The target is a tail assembly protein, or possibly one domain of it, with this sequence: MDFLFLQKSLEYHSDGSPKQTKLILTDEVGSQFICHLPADSINKSNDELVQEGADDIYNRFFPKRAENERFTSIEDWLRSAETERNERFVKLEADMQDKIDDAVAELTIMFTGFAGQFGAEAVEDVPKDTTPHDVEVEIEE

Its binding site is a long helical surface running from Arg79 to Phe118. One end is rich in charge, with Arg79, Glu82, Arg85 and Arg88. From Phe89 onward a hydrophobic stripe passes through Met96, Ile100 and Leu107 to Phe111, Phe114 and Phe118, bordered by Glu93 and Glu106.

The starting binder is a 77-residue minibinder that lays two helices along this surface: SKQEEYIAQLDTYGAQLAGIMSKAYTVRDNPAVSNKEKVVQLAALMKDLKQLIKDFEATQKGYAAVMKELKAKYGNQ

This is the structural model for those sequences.
């Protein structure tokens, strides 16, 4: 249902202070809908007043439905965002473990490559019955 | 919040790991470092990596314990 602006007026308290904006909306078939909006709404454009009036009518006649529809949509968005964050978290932790495993393997290969060369050279230069220092470098480090 | 703190810790460990490996590549490729000295420096880096693994595993365990405790408090309703 499309509402159209018909009339606005400012209503006052008995002491002369502004009380509220009386808004009258119409539809395509000539029905009239009276909305009471805050006093400072009198200064809003007709398009803004139509939106405020339509929202006021919807909230007055369908208060539980209007609240639930907004709330359910937000909850669905938040649930989807939480699920996506959790999946990213699991991937981040697994990726860290993979990087650690790769680093262990790579660093071990570098170490054994140089340690093997040093140990082999030391063994070749070592006479029989030499000190353990020349042998200790070969494999356990 | 707890998840965000943990993700920040993972990022820190990632940077430390990259630093260890960058130093290892530098040692490997430096012609001014003798093979004996390369073994010594790579051994020190292996010790640093072992410490990083211990720290990472402790952080994983701590986070898992926090999540288990939260689930027990709110999942029994």
């Amino acid at each position: 249902m499309d509402f159209l602006f018909l009339q606005k007026s400012l209503e006052y308290h008995s002491d002369g202070s502004p009380k509220q904006t009386k808004l009258i909306l119409t539809d395509e078939v000539g029905s009239q809908f009276i909305c009471h909006l805050p006093a400072d709404s009198i200064n809003k454009s007709n398009d803004e007043l139509v939106q405020e009036g339509a929202d006021d009518i919807y909230n007055r006649f369908f208060p539980k439905r209007a609240e639930n529809e907004r709330f359910t949509s937000i909850e669905d968005w938040l649930r989807s965002a939480e699920t996506e964050r959790n999946e990213r978290f699991v991937k981040l932790e697994a990726d860290m473990q993979d990087k650690i495993d790769d680093a262990v393997a790579e660093l071990t290969i570098m170490f054994t490559g140089f340690a093997g060369q040093f140990g082999a050279e030391a063994v070749e230069d070592v006479p029989k019955d030499t000190t353990p220092h020349d042998v200790e470098v070969e494999i356990e480090e | 919040s707890k998840q965000e703190e943990y993700i920040a810790q993972l990022d820190t460990y990632g940077a430390q790991l990259a630093g260890i490996m960058s130093k290892a590549y530098t040692v490997r490729d430096n012609p001014a470092v003798s093979n004996k000295e390369k073994v010594v420096q790579l051994a020190a880096l292996m010790k640093d990596l072992k410490q990083l693994i211990k720290d990472f595993e402790a952080t994983q365990k701590g986070y898992a314990a926090v999540m288990k405790e939260l689930k027990a408090k709110y999942g029994n309703q």

Every structure and outcome described here is computed, and none is measured. Each design alters the baseline, the best binder so far. Residues numbered up to 77 belong to the binder, and all higher numbers to the target.

The first design, E4D/Y25R, alters helix 1. Glu4 has no steady target contact, while Tyr25 hydrogen-bonds to the target's Glu106 and lies against it and Met110. The design scores about level with the baseline and is not kept. Asp4 forms a salt bridge with Arg85, and Arg25 forms one with Glu106 but leaves Met110. The new charge pairs may only offset the lost ring packing.

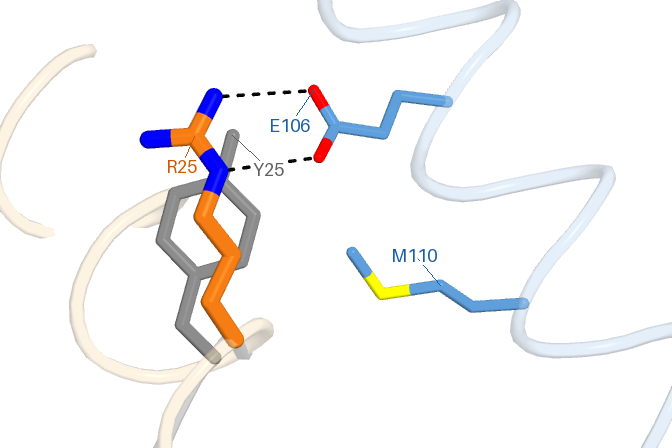
Y25R beside Glu106 and Met110, with the old side chain in gray, the new one in orange and target residues in blue. These views use one predicted model apiece and draw its polar contacts as dashes; some don't hold up in repeat predictions, and the text doesn't count them.

K38R/F56L moves to helix 2, where Lys38 rests on the target's Phe114 and Phe56 on Met96 and Ile100. The prediction is essentially unchanged. Arg38 keeps Phe114, and Leu56 retains only Met96. Gln60 loses its hydrogen bond to Glu93, but Ile7 and Leu10 reach Leu92, which may compensate.

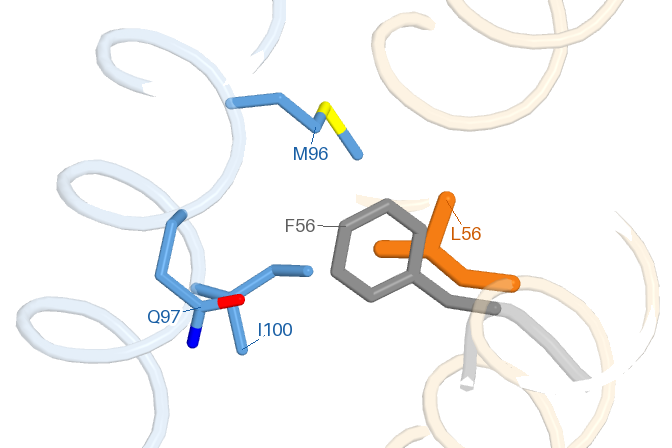
F56L with the target's Met96, Gln97 and Ile100.

In L10Q/L49I, Leu10 only grazes the target's Glu93 and Met96, whereas Leu49 sits against Ala103, Val104 and Leu107. The modelled interface deteriorates. Gln10 makes little contact, Ile49 loses Val104, and Met46 comes away from Phe111. Isoleucine branches closer to the backbone than leucine and may fit this patch less well, though the polar residue at 10 could also contribute.

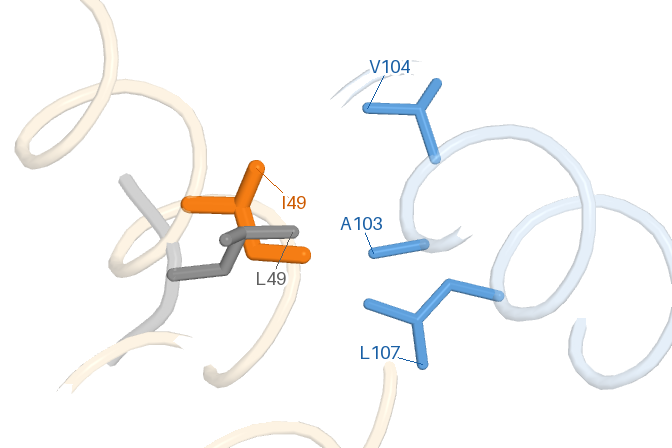
L49I with the target's Ala103, Val104 and Leu107.

A24E/K36R replaces an alanine touching the target's Met110 and a lysine touching Phe118. It comes out behind in the prediction. Arg36 preserves its contact, but Glu24 presses against Leu107 and the like-charged Glu106. Tyr25 loses its hold on Glu106, which pairs with Arg28 instead. Crowding and repulsion at 24 are the likely cost.

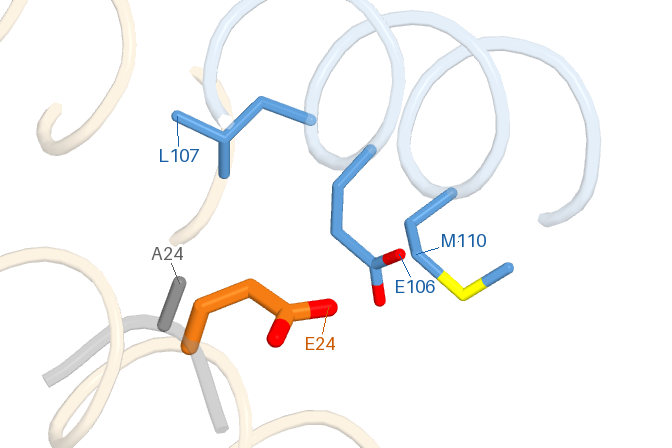
A24E with the target's Glu106, Leu107 and Met110.

A24S/L49F revisits Ala24, against Met110, and Leu49, against Ala103, Val104 and Leu107. This design scores far below the baseline. Ser24 still touches Met110, and Phe49 even adds Ile100, but Leu17 loses Ala103. The ring may be too bulky for the space between the helices, although its effect cannot be separated from the serine's.

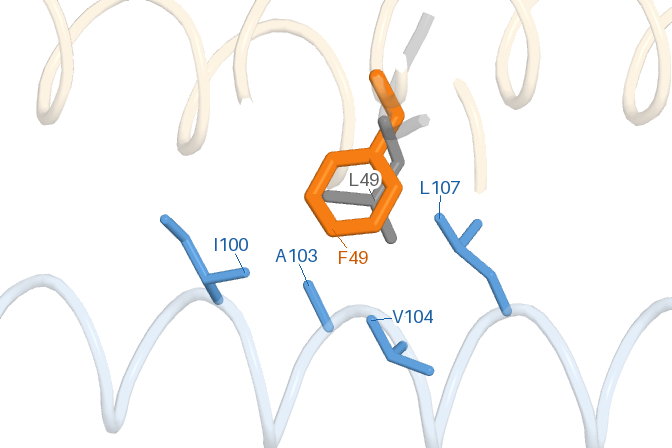
L49F with the target's Ile100, Ala103, Val104 and Leu107.

Y13F/Y25R changes the tyrosine that lies on the target's Met96 and the one that engages Glu106 and Met110. The result is a near tie in silico. Phe13 keeps Met96, and Arg25 again bridges to Glu106. The hydroxyl at 13 appears dispensable, and arginine seems a fair substitute at 25.

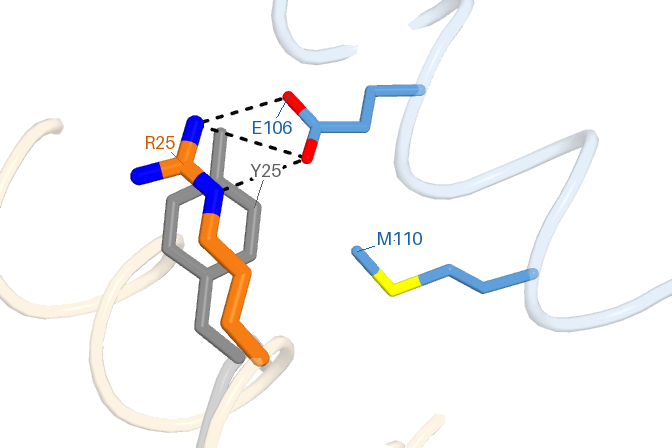
Y25R with the target's Glu106 and Met110.

E4F/F56Y alters Glu4, still without a steady partner, and Phe56, on Met96 and Ile100. The modelled interface holds about even. Phe4 finds no partner either, and Tyr56 keeps both contacts of the old ring, so the added hydroxyl seems tolerated.

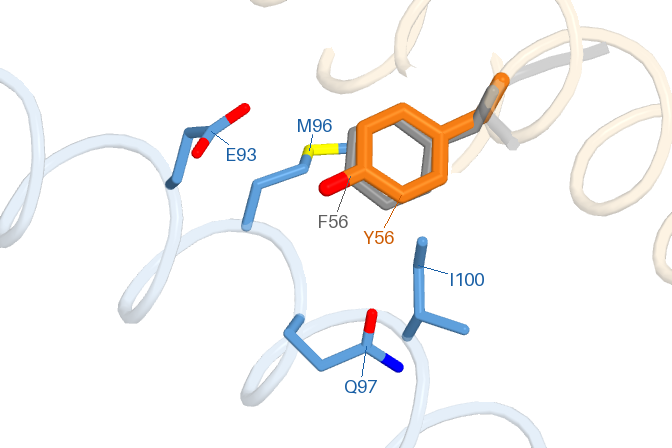
F56Y with the target's Glu93, Met96, Gln97 and Ile100, the old binder overlaid on the new pose.

In A43K/L45M, Ala43 sits against the target's Phe111, and Leu45 just brushes Leu107. The design is a poorer predicted binder. Met45 remains marginal, while Lys43 hardly reaches Phe111. A long, charged side chain probably cannot reproduce the close fit of a methyl group against that ring.

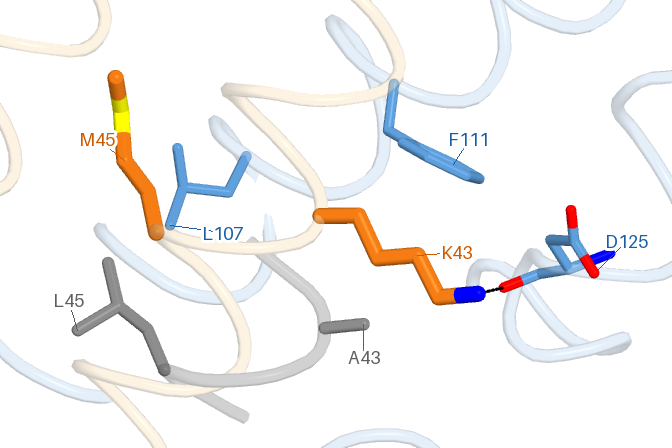
A43K and L45M with the target's Leu107, Phe111 and Asp125.

Y6Q/L42S changes one residue in each helix. Tyr6 lies on the target's Phe89 and Glu93 and hydrogen-bonds to the latter, while Leu42 contacts Met110, Phe111 and Phe114. The design outperforms the baseline in silico and replaces it. Gln6 keeps only Phe89, and Ser42 keeps both phenylalanines. Elsewhere Glu4 and Ile7 settle against Arg85, and Ile7 also reaches Arg88, although Gln3 leaves Phe89 and Asn35 loses a hydrogen bond to Gln117. Smaller side chains may let the binder seat better at the charged end, but neither change can be credited alone.

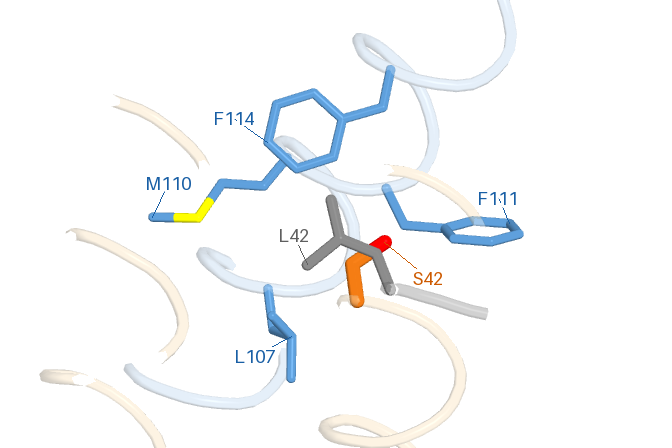
L42S with the target's Leu107, Met110, Phe111 and Phe114.

In this new baseline, Glu4 rests on the target's Arg85, and Leu10 on Phe89, Leu92 and Glu93. With E4G/L10G, the modelled interface deteriorates sharply. Neither glycine holds a contact, the pose shifts, and Gln6 and Ile7 leave Phe89. Glycine offers no side chain for packing and tends to destabilize helices, and both effects probably matter.

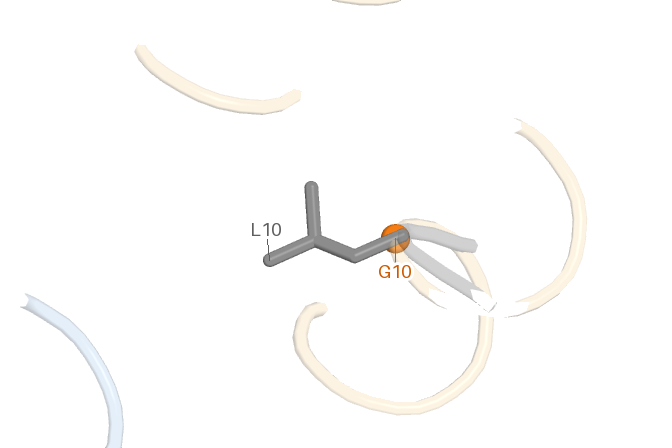
L10G with the old binder overlaid on the new pose and no target residue close enough to be drawn.

M67Y/Y74F alters the far end of helix 2, where Met67 touches the target's Asn86 and Tyr74 skims Glu82. It scores much like the baseline, which stays. Tyr67 keeps Asn86, and Phe74 only skims Arg79, so neither appears to offer this polar region anything new.

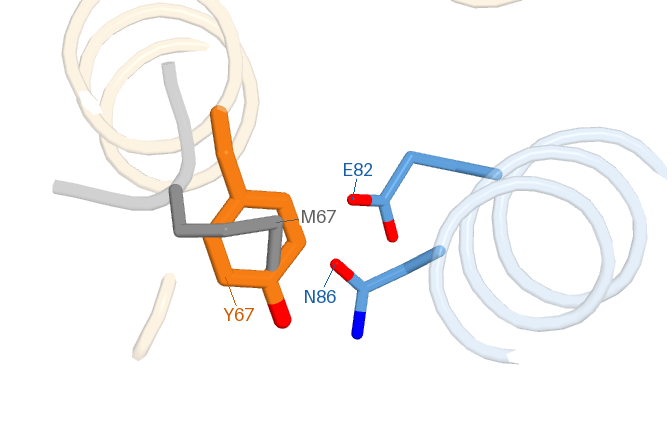
M67Y with the target's Glu82 and Asn86.

In L52Q/F56E, Leu52 is barely in reach of Met96, while Phe56 now covers Glu93, Met96 and Ile100. The design falls far behind in the prediction. Gln52 stays peripheral, but Glu56 gives up the packing and brings a negative charge near the target's Glu93. Tyr13 also loses Met96. Lost hydrophobic cover and repulsion together offer a likely explanation.

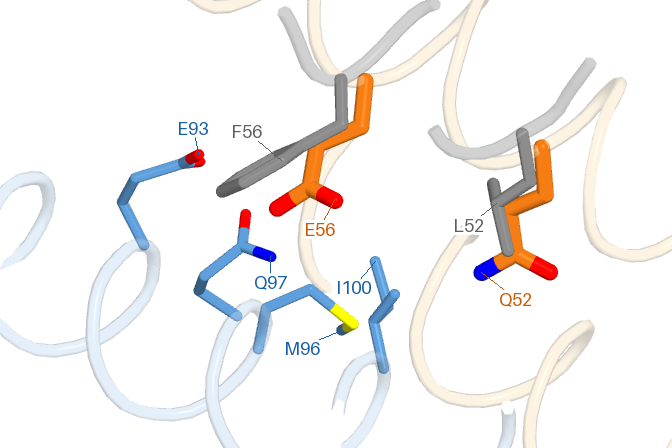
F56E and L52Q with the target's Glu93, Met96, Gln97 and Ile100.

L17Y/A24G changes Leu17, which contacts the target's Met96, Lys99, Ile100 and Ala103, and Ala24, now only lightly touching Leu107 and Met110. The prediction hardly moves, and the baseline stays. Tyr17 loses Met96 and Ile100 but hydrogen-bonds to Asp102, perhaps an even trade. Gly24 remains at the edge of Met110.

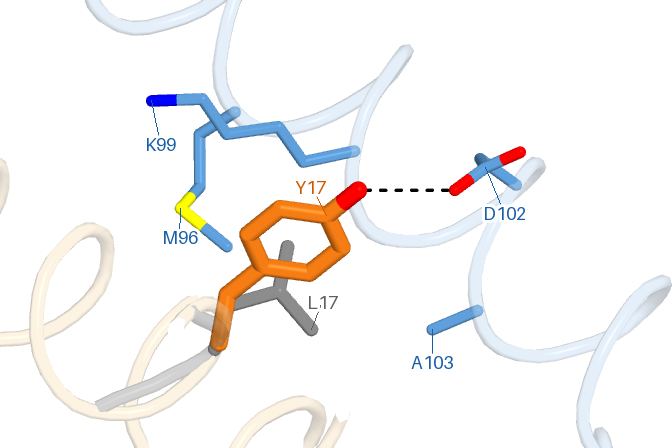
L17Y with the target's Met96, Lys99, Asp102 and Ala103, the old binder overlaid on the new pose.

Q3R/F56V replaces Gln3, which hydrogen-bonds to the target's Arg85 and the backbone of Glu82, and Phe56, over Glu93, Met96 and Ile100. It underperforms in silico. Arg3 gains a salt bridge with Glu82 but loses the glutamine's hydrogen bonds and lies near the like-charged Arg85. Val56 keeps Met96 and Ile100 but falls short of Glu93. Either the repulsion or the shorter side chain could be responsible.

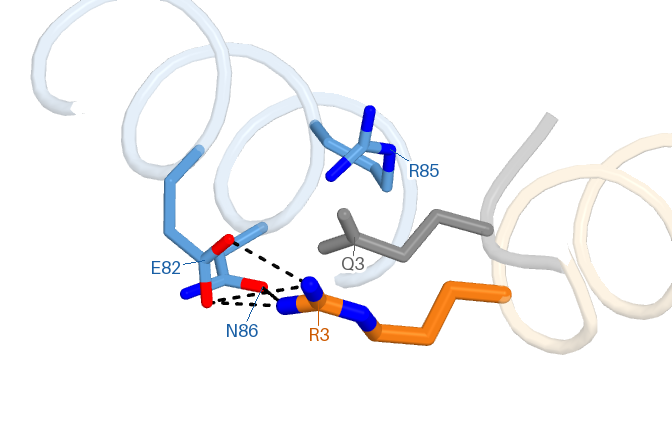
Q3R with the target's Glu82, Arg85 and Asn86.

S1D/N35K acts at opposite ends of the site, where Ser1 grazes the target's Arg85 and Asn35 lies against Gln117 and Phe118. The design is a much poorer predicted binder. Both new residues keep the old contacts, while Val39 moves from Ala115 to Phe118 and Met67 leaves Asn86. These small shifts do not explain so large a drop.

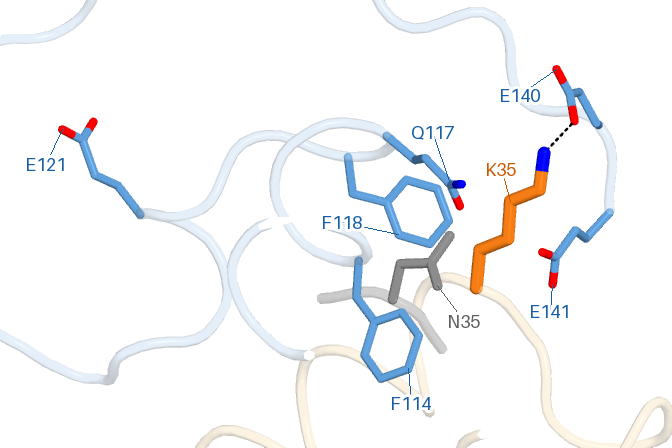
N35K with the target's Phe114, Gln117, Phe118 and nearby glutamates.

E4R/F56W changes the glutamate resting on Arg85 and the phenylalanine covering Glu93, Met96 and Ile100. It scores far below the baseline. Arg4 puts a positive charge beside the target's Arg85, and Trp56 shifts from Glu93 toward Gln97. Leu10, Tyr13 and Thr59 lose contacts with Glu93, Met96 and Phe89, respectively. Repulsion and an oversized ring may both disturb the fit.

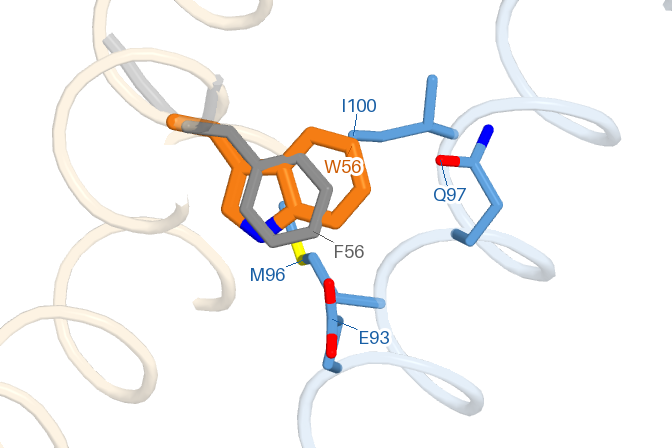
F56W with the target's Glu93, Met96, Gln97 and Ile100, the old binder overlaid on the new pose.

In Y25S/I53F, Tyr25 engages the target's Glu106 and Met110, and Ile53 rests on Ile100. The design comes out behind in the prediction. Ser25 has no steady contact, though Arg28 picks up Glu106. Phe53 keeps Ile100, but Leu17 loses Ala103 and Ser42 loses Phe114. Serine is probably too short to do what tyrosine or arginine does at 25, and the added bulk at 53 may compound the loss.

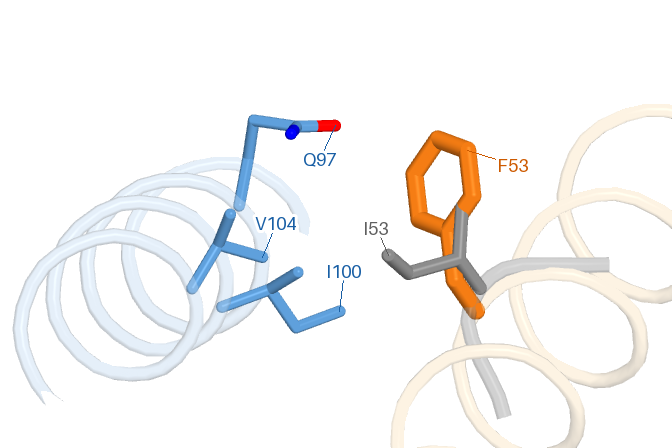
I53F with the target's Gln97, Ile100 and Val104.

Y13H/Y74R replaces the tyrosine on the target's Met96 and the one skimming Glu82. The modelled interface improves, and this design becomes the baseline. His13 keeps Met96, Arg74 forms a salt bridge with Glu82 despite the nearby Arg79, and Gln3 now also packs against Glu82. The salt bridge, which neither tyrosine nor phenylalanine can make, is a plausible source of the gain, though the histidine may share in it.

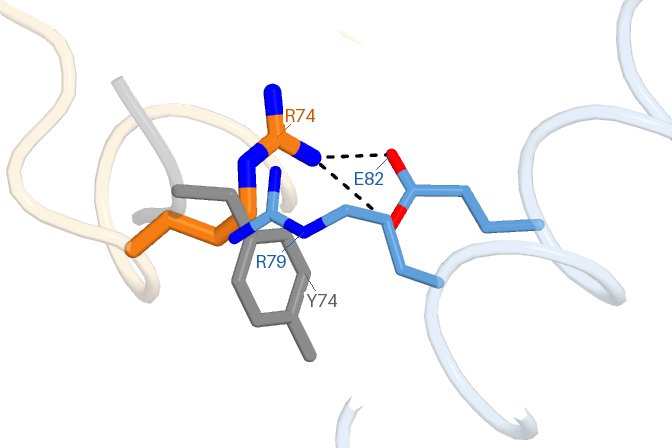
Y74R with the target's Arg79 and Glu82.

L10V/L17F alters Leu10, against Phe89, Leu92 and Glu93, and Leu17, against Met96, Lys99, Ile100 and Ala103. It scores below the baseline. Val10 no longer reaches the target's Glu93, and Phe17 loses Ile100 without the hydrogen bond that tyrosine made there. Met21 also moves from Glu106 to Leu107. Leucine seems to fill both spaces more closely.

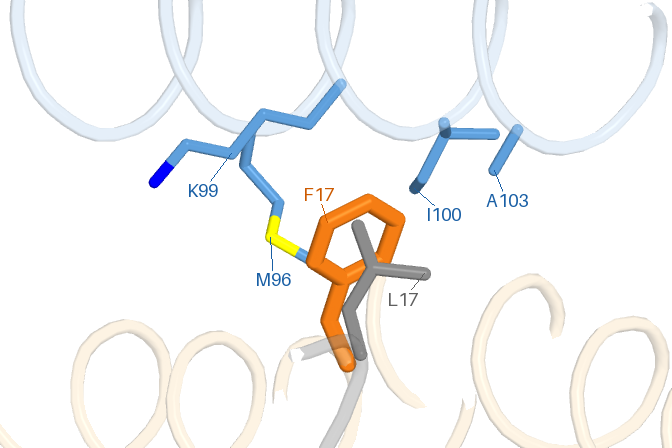
L17F with the target's Met96, Lys99, Ile100 and Ala103.

The best design overall therefore carries Y6Q/Y13H/L42S/Y74R. It is a far better predicted binder than the start, and its interface is modelled with confidence. Its sequence is: SKQEEQIAQLDTHGAQLAGIMSKAYTVRDNPAVSNKEKVVQSAALMKDLKQLIKDFEATQKGYAAVMKELKAKRGNQ

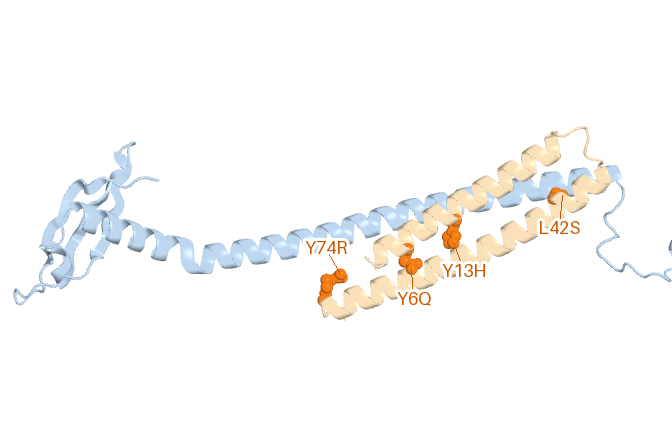
The final complex, with the target in pale blue, the binder in pale orange and the side chains that differ from the start as orange spheres.

The predictions favor a binder that covers the target's hydrophobic stripe with side chains of closely matched size. Leu10, Leu17, Leu49, Ile53 and Phe56 carry the middle, from the target's Phe89 to Val104. Leucine is preferred at 10 and 49, and tyrosine is tolerated at 17. Position 56 accepts phenylalanine, tyrosine or leucine, whereas designs with valine, tryptophan or glutamate there fall behind. Around the target's Phe111 and Phe114, Val39, Ser42, Ala43 and Met46 supply the packing, with small residues favored at 42 and 43. Alanine or glycine suits position 24. Because the changes come in pairs, each of these preferences is an inference.

At the polar margins, the predictions favor partners that complement the target: Gln3 and Glu4 near Arg85 and Arg88, Gln60 at Glu93, tyrosine or arginine at 25 for Glu106, and Arg74 for Glu82. They also favor Gln6 on Phe89 and a ring such as His13 on Met96. They disfavor acids beside the target's Glu93 or Glu106, arginine at 3 or 4 beside Arg85, glycines at 4 and 10, and aromatic bulk at 49 or 53.